# A nanobody against the adapter protein ClpS

A histidine projects from a helix of ClpS, the ATP-dependent Clp protease adapter protein, beside a hydrophobic patch and an acidic loop. This is the site the nanobody is modelled against. All structures and outcomes here are computed predictions, and none has been measured.

Target sequence: MNNDVEFAQDLDVKIDELIDQKITEPSKYKVIFFNDDATPMDWVIEVLVGIFKHSAESAEKVMVQIHTEGSGTVGIYTYEVAEQKAVEATTASRERGYPLQIKVEEE

Starting nanobody: QLQLVESGGGLVQAGGSMRLSCAASGFNKYIDIGWHRQAPGKQRELVAKILLDVTNYDDSVKGRFTISRDNTKNTVYLQMNSLKVEDTAVYYCAAKEGLGPDLWGYWGQGTQVTVSS

Predicted complex (target, then binder):
Amino acid sequence: MNNDVEFAQDLDVKIDELIDQKITEPSKYKVIFFNDDATPMDWVIEVLVGIFKHSAESAEKVMVQIHTEGSGTVGIYTYEVAEQKAVEATTASRERGYPLQIKVEEE
Amino acid sequence: QLQLVESGGGLVQAGGSMRLSCAASGFNKYIDIGWHRQAPGKQRELVAKILLDVTNYDDSVKGRFTISRDNTKNTVYLQMNSLKVEDTAVYYCAAKEGLGPDLWGYWGQGTQVTVSS
């Protein structure tokens, strides 16, 4: 009777450890900006610094990449953080009438 | 008020040098500024452009022309060296504020460059 209970508890602990390992290694997601002819480049700098926490220098490099190459990755986060930042940046852009397109893709 | 005013054009002998200036007023530093040219009977073509410290050149002028920017004067320069008769054209300064590459929304009136043999 006691041995059956101890065996069942040991198995449950091992299952919990496997679940915890899988939970603690989440996938990473890229936030990607796409260029367009209506969104001002200075707005993109403001968003990169304010929402994505780039330095001014880093924001300038990423903005130039988006401008010249059509798109650029602005950050890599967990899914929930990437979506939160993408929604925040999209909402702020639309409030000003800018069509900036932002996507979240698994890395 | 957003304005682009070109200056510095004129007549020069082949092999000579000339500097064009584009005074840009009312623009912030996050604007792409480019020099375009149009020879008689030809389509207007981009010659060189600058955004911040990043420059790009048409292959036909690479190594001979240099674009630069002086933010304290709000002026973009095109230094043209080793000029050829084929460089004869009206040179236009243009600017865009938009994130994409396609539409140049602001244009100067142009300055004539004539290279004689």

Numbering is sequential along each chain, making that histidine H67. The nanobody starts with CDR1 against target D42 and E60, CDR2 over target V64, and CDR3 along the target's N35–T39 loop. Each trial mutates the parent sequence, the best nanobody so far, and is compared with it.

## Trial 1: G100Y

G100Y ranks far worse. The CDR3 glycine makes a backbone hydrogen bond with target D36, whereas the tyrosine variant cannot be placed reliably. The loop may need glycine's small size or conformational freedom.

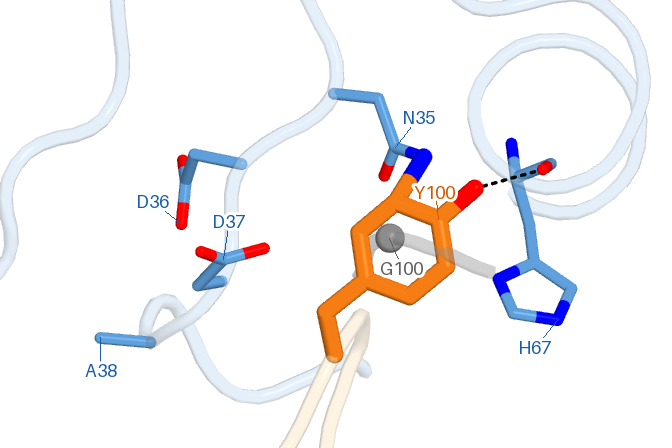
G100Y, with the old residue gray, the new one orange, and target N35–A38 and H67 blue. Dashes in these pictures mark polar contacts in a single prediction; the text follows the consensus of the predictions, so the two can differ.

## Trial 2: L99S+G100K

The calculation strongly disfavors L99S+G100K. Binder L99 normally nestles among target N35, T39, V44 and I66, and the variant has no convincing pose. Serine gives up hydrophobic surface while lysine replaces the neighboring glycine; either could be responsible.

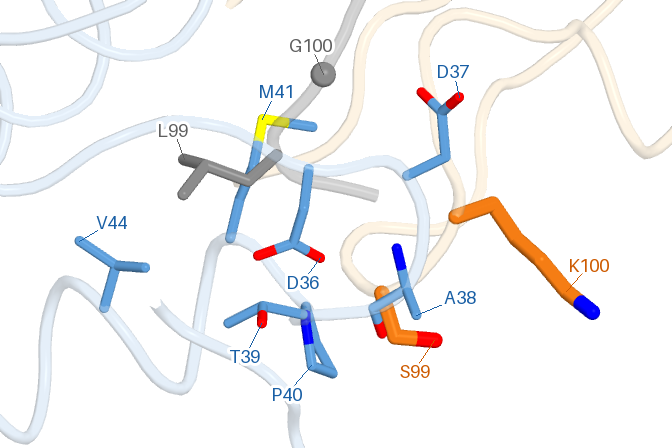
L99S+G100K overlaid on the earlier pose, with target D36–M41 and V44.

## Trial 3: N28H+L52R

N28H+L52R ranks much lower. In the parent sequence, N28 hydrogen-bonds to target D42 and L52 rests against target E60. Arginine could in principle pair with that glutamate, but no dependable complex emerges to show it.

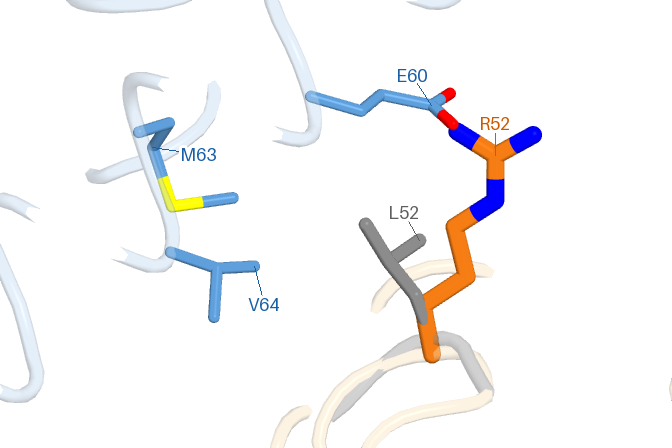
L52R superimposed on the earlier pose, near target E60, M63 and V64.

## Trial 4: E97F+L99M

E97F+L99M is expected to hurt substantially. Phenylalanine adds packing against target P40, and methionine reaches target M41 and M63, while binder N28 stops packing against target D42. These contacts do not readily explain the drop, though the larger residues may strain the fit.

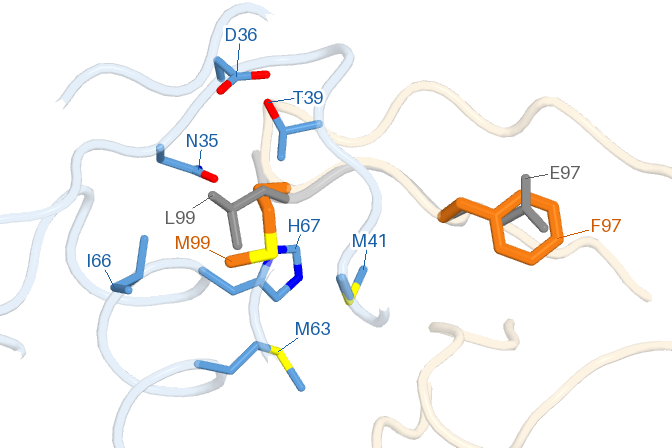
E97F+L99M, with target residues including N35, M41, M63 and I66.

## Trial 5: L51D

With L51D, the design ranks far worse. This CDR2 leucine covers target M41, M63, V64 and H67, and the variant's placement is uncertain. Burying a carboxylate against that largely nonpolar surface is probably costly.

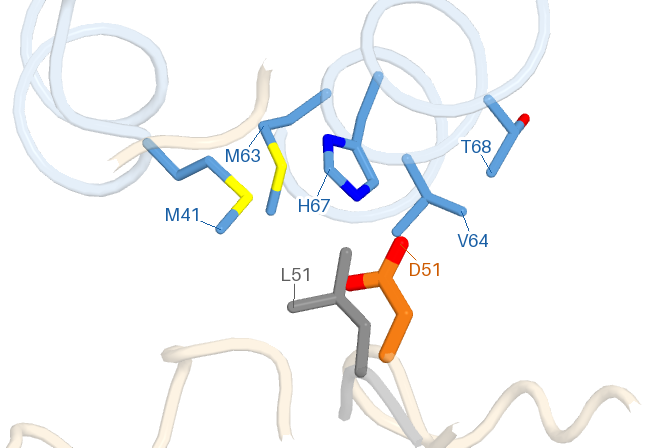
L51D laid onto the earlier pose, facing target M41, M63, V64 and H67.

## Trial 6: N28Q+K96I

N28Q+K96I is heavily disfavored. Glutamine lengthens the side chain that bonds to target D42, and isoleucine replaces a CDR3 lysine that only grazes target M41 and H67. Without a trustworthy pose or separate variants, the cause stays open.

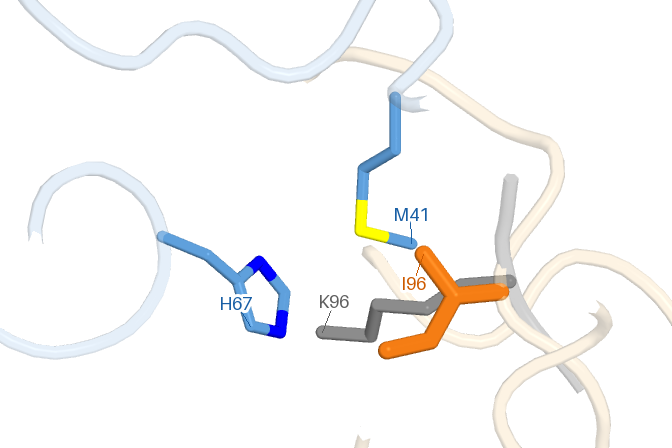
K96I overlaid on the earlier pose, beside target M41 and H67.

## Trial 7: D32E

D32E ranks far better and becomes the parent sequence. This CDR1 residue keeps its hydrogen bond to target H67 and now also packs against it, while binder L99 gains contact with target M63. The charge is unchanged, so the extra methylene probably lets the carboxylate reach the histidine more comfortably.

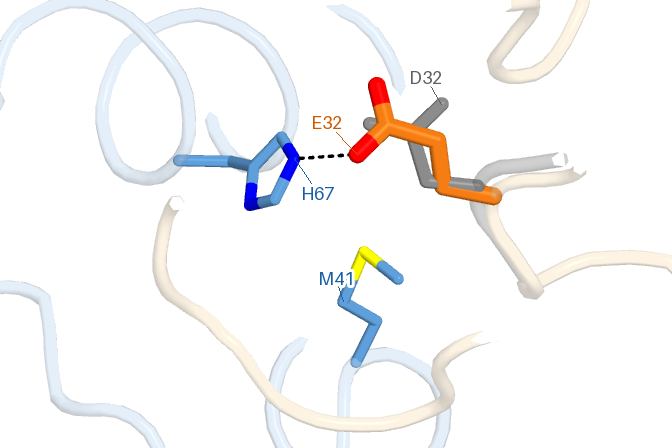
D32E beside target H67 and M41.

## Trial 8: E97L

E97L leaves the ranking essentially unchanged and is not kept. Both residues hydrogen-bond to target M41 backbone to backbone, which may explain why the side chain matters little. Binder N28 loses its packing against target D42 at no evident cost.

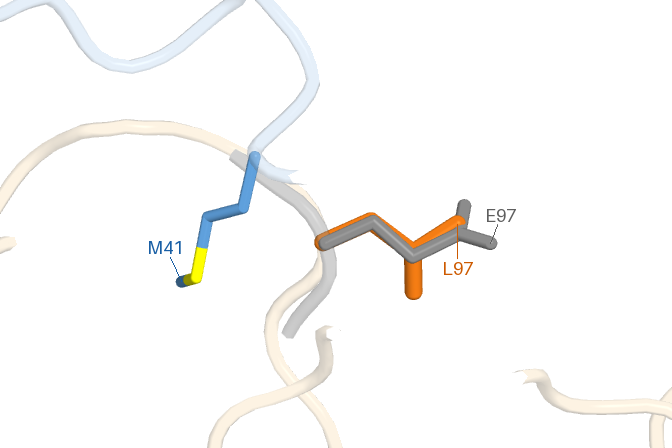
E97L next to target M41.

## Trial 9: E97L+L103V

E97L+L103V ranks about level, so the parent sequence stands. Valine lies against target D37 as leucine does, and the backbone bond to target M41 persists. New packing between binder K96 and target M41 brings no apparent advantage.

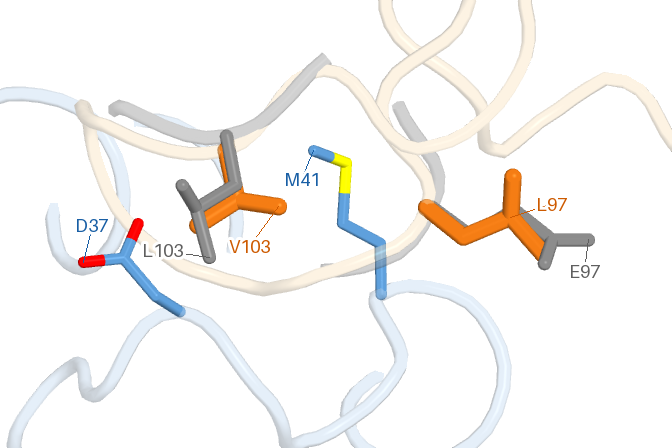
E97L+L103V with target D37 and M41.

## Trial 10: E97R+D102G

E97R+D102G ranks higher, and both mutations are carried forward. The two positions keep their backbone bonds, to target M41 and D37 respectively. Binder L99 gains a backbone bond to target D37, while binder N28, G100 and L103 each give up a contact. Removing the D102 carboxylate from beside target D37 plausibly relieves repulsion, and arginine may suit this acidic target, but their effects cannot be separated.

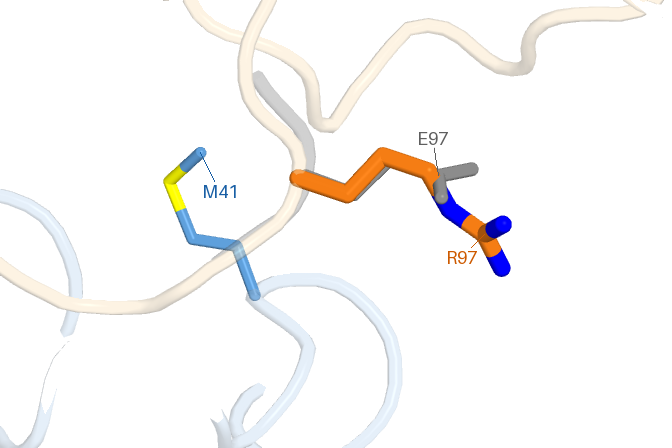
E97R alongside target M41.

## Trial 11: R97L+L99V

R97L+L99V makes little difference to the ranking and is not adopted. Valine retains packing against target N35, T39, V44, I66 and H67 but loses M41 and M63, and binder G100 regains its bond to target D36. A smaller branched hydrophobe seems acceptable at 99, at least alongside R97L.

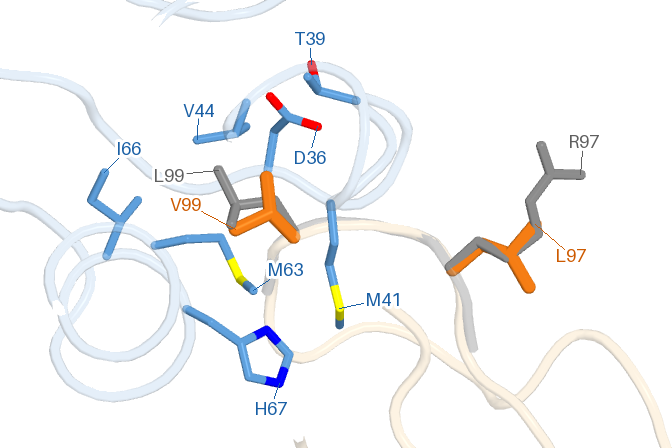
R97L+L99V, with target residues including T39, M41, V44 and I66.

## Trial 12: I31E+G102A

I31E+G102A is expected to reduce affinity sharply. Binder position 31 hardly meets target M41 before or after, and alanine keeps the backbone bond to target D37 while adding packing. The contacts offer no clear explanation, although binder L99 loses its bond to D37. A charge at 31 might disturb CDR1's own packing.

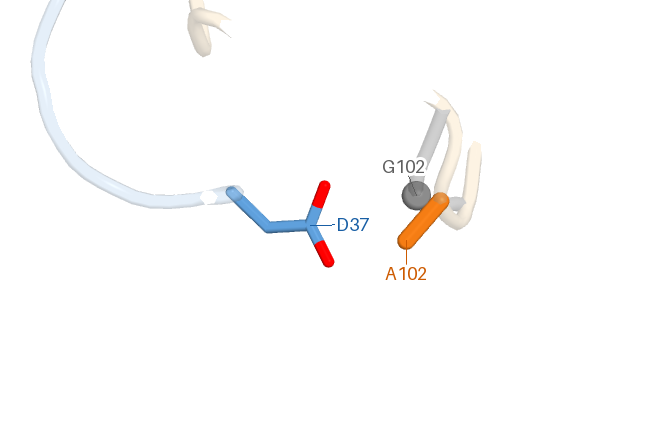
G102A beside target D37.

## Trial 13: L51S+G98V

L51S+G98V ranks far lower. Serine removes the leucine's cover over target M41, M63 and V64, while valine adds bulk where CDR3 skims target T39–M41. Either might explain why the model finds no reliable arrangement.

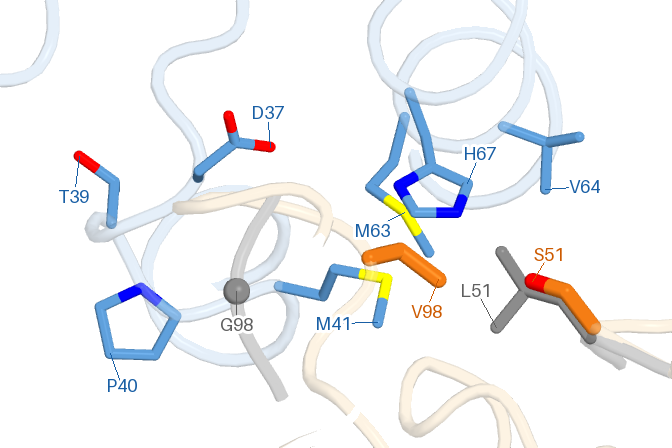
L51S+G98V superimposed on the earlier pose, with target residues including T39–M41, M63 and V64.

## Trial 14: K96N+L103V

The calculation favors K96N+L103V, which becomes the parent sequence. Binder position 96 stays at the fringe, but V103 restores packing against target D37. The backbones of binder G98 and L99 gain bonds to target H67, and G100 regains target D36, although L99 loses contacts with target D37, M41 and M63. CDR3 seems to settle differently. L103V shows no benefit in trial 9, so the gain may depend on K96N or on the changed background.

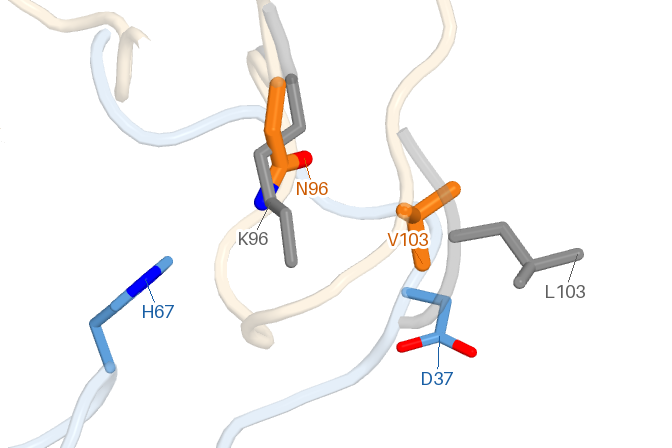
K96N+L103V with target D37 and H67.

## Trial 15: L51Y+G98Y

L51Y+G98Y ranks much worse. Binder L51 lies against the target's nonpolar helical surface and the G98 backbone bonds to target H67, but the variant has no well-defined pose. There may be too little room for one or both rings.

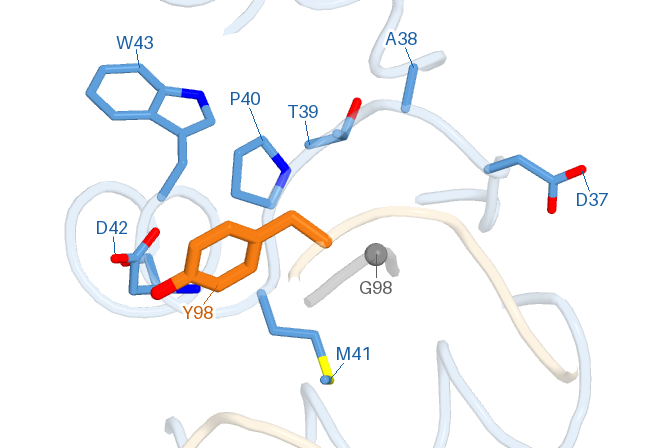
G98Y laid onto the earlier pose, beside target D37–W43.

## Trial 16: L52Y+G100Q

L52Y+G100Q is strongly disfavored. Tyrosine adds a hydrogen bond to target E60, and glutamine packs along target N35–D37 while keeping the backbone bond, so the contacts do not account for the result. As in trials 1 and 2, losing G100 may compromise the loop's shape.

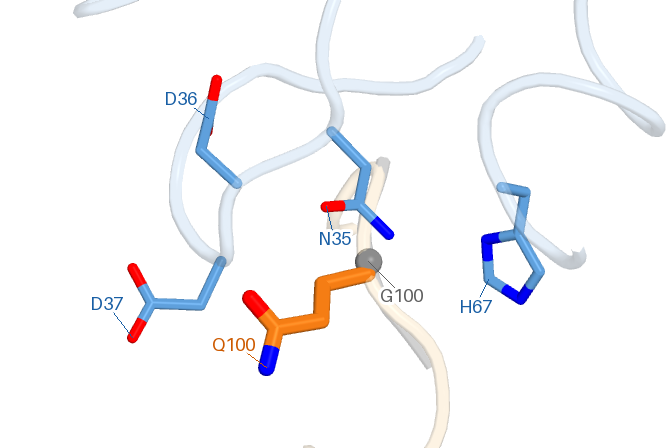
G100Q with target N35, D36, D37 and H67.

## Trial 17: I31N+L99D

I31N+L99D is expected to hurt greatly. Aspartate leaves the leucine's place against target V44 and I66 and only brushes target D36–A38. Binder Y30 loses target M41, binder G98 loses target H67, and position 31 stays peripheral. A carboxylate probably suits neither the hydrophobic patch nor its acidic rim, though I31N may contribute.

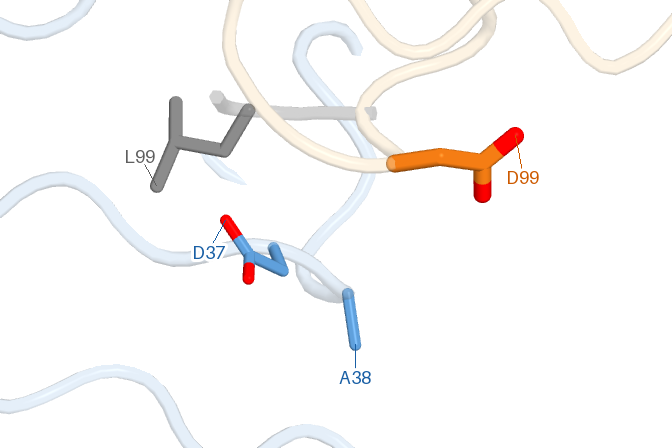
L99D near target D37 and A38, with the old binder overlaid on the new pose.

## What ClpS wants from a binder

The best design is that of trial 14. It carries D32E+K96N+E97R+D102G+L103V, ranks far better than the start, and has a confidently predicted interface.

Final nanobody: QLQLVESGGGLVQAGGSMRLSCAASGFNKYIEIGWHRQAPGKQRELVAKILLDVTNYDDSVKGRFTISRDNTKNTVYLQMNSLKVEDTAVYYCAANRGLGPGVWGYWGQGTQVTVSS

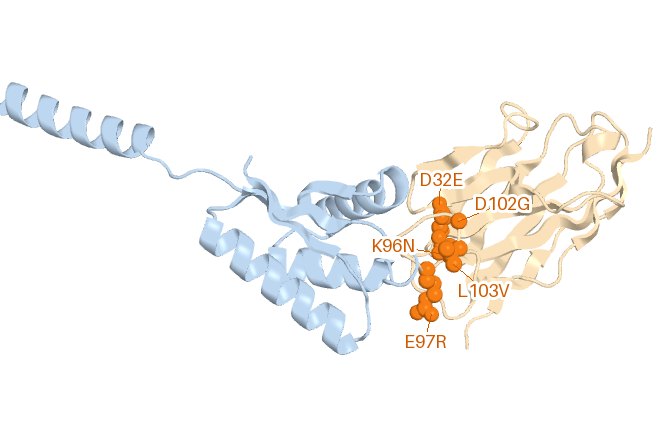
The final complex, with ClpS pale blue, the nanobody pale orange, and side chains that differ from the start as orange spheres.

The predictions favor two aliphatic anchors on the binder: leucine at 51, over target M41, M63 and V64, and leucine or perhaps valine at 99, against target V44 and I66. They also favor glutamate at 32 to engage target H67, the only gain traced to a single mutation. Binder K29 and Y30 hold target E60 in the model but are untested.

CDR3 forms its hydrogen bonds through its backbone. The favored loop has glycines at 98, 100 and 102 and a small hydrophobe at 103 beside target D37, while position 97 accepts varied side chains. The predictions argue against aspartate at 51 and bulk at 100. Paired mutations also suggest avoiding polar residues at 31 and 99, larger residues at 98, and an acid next to target D37. Extra contacts alone do not ensure a higher ranking.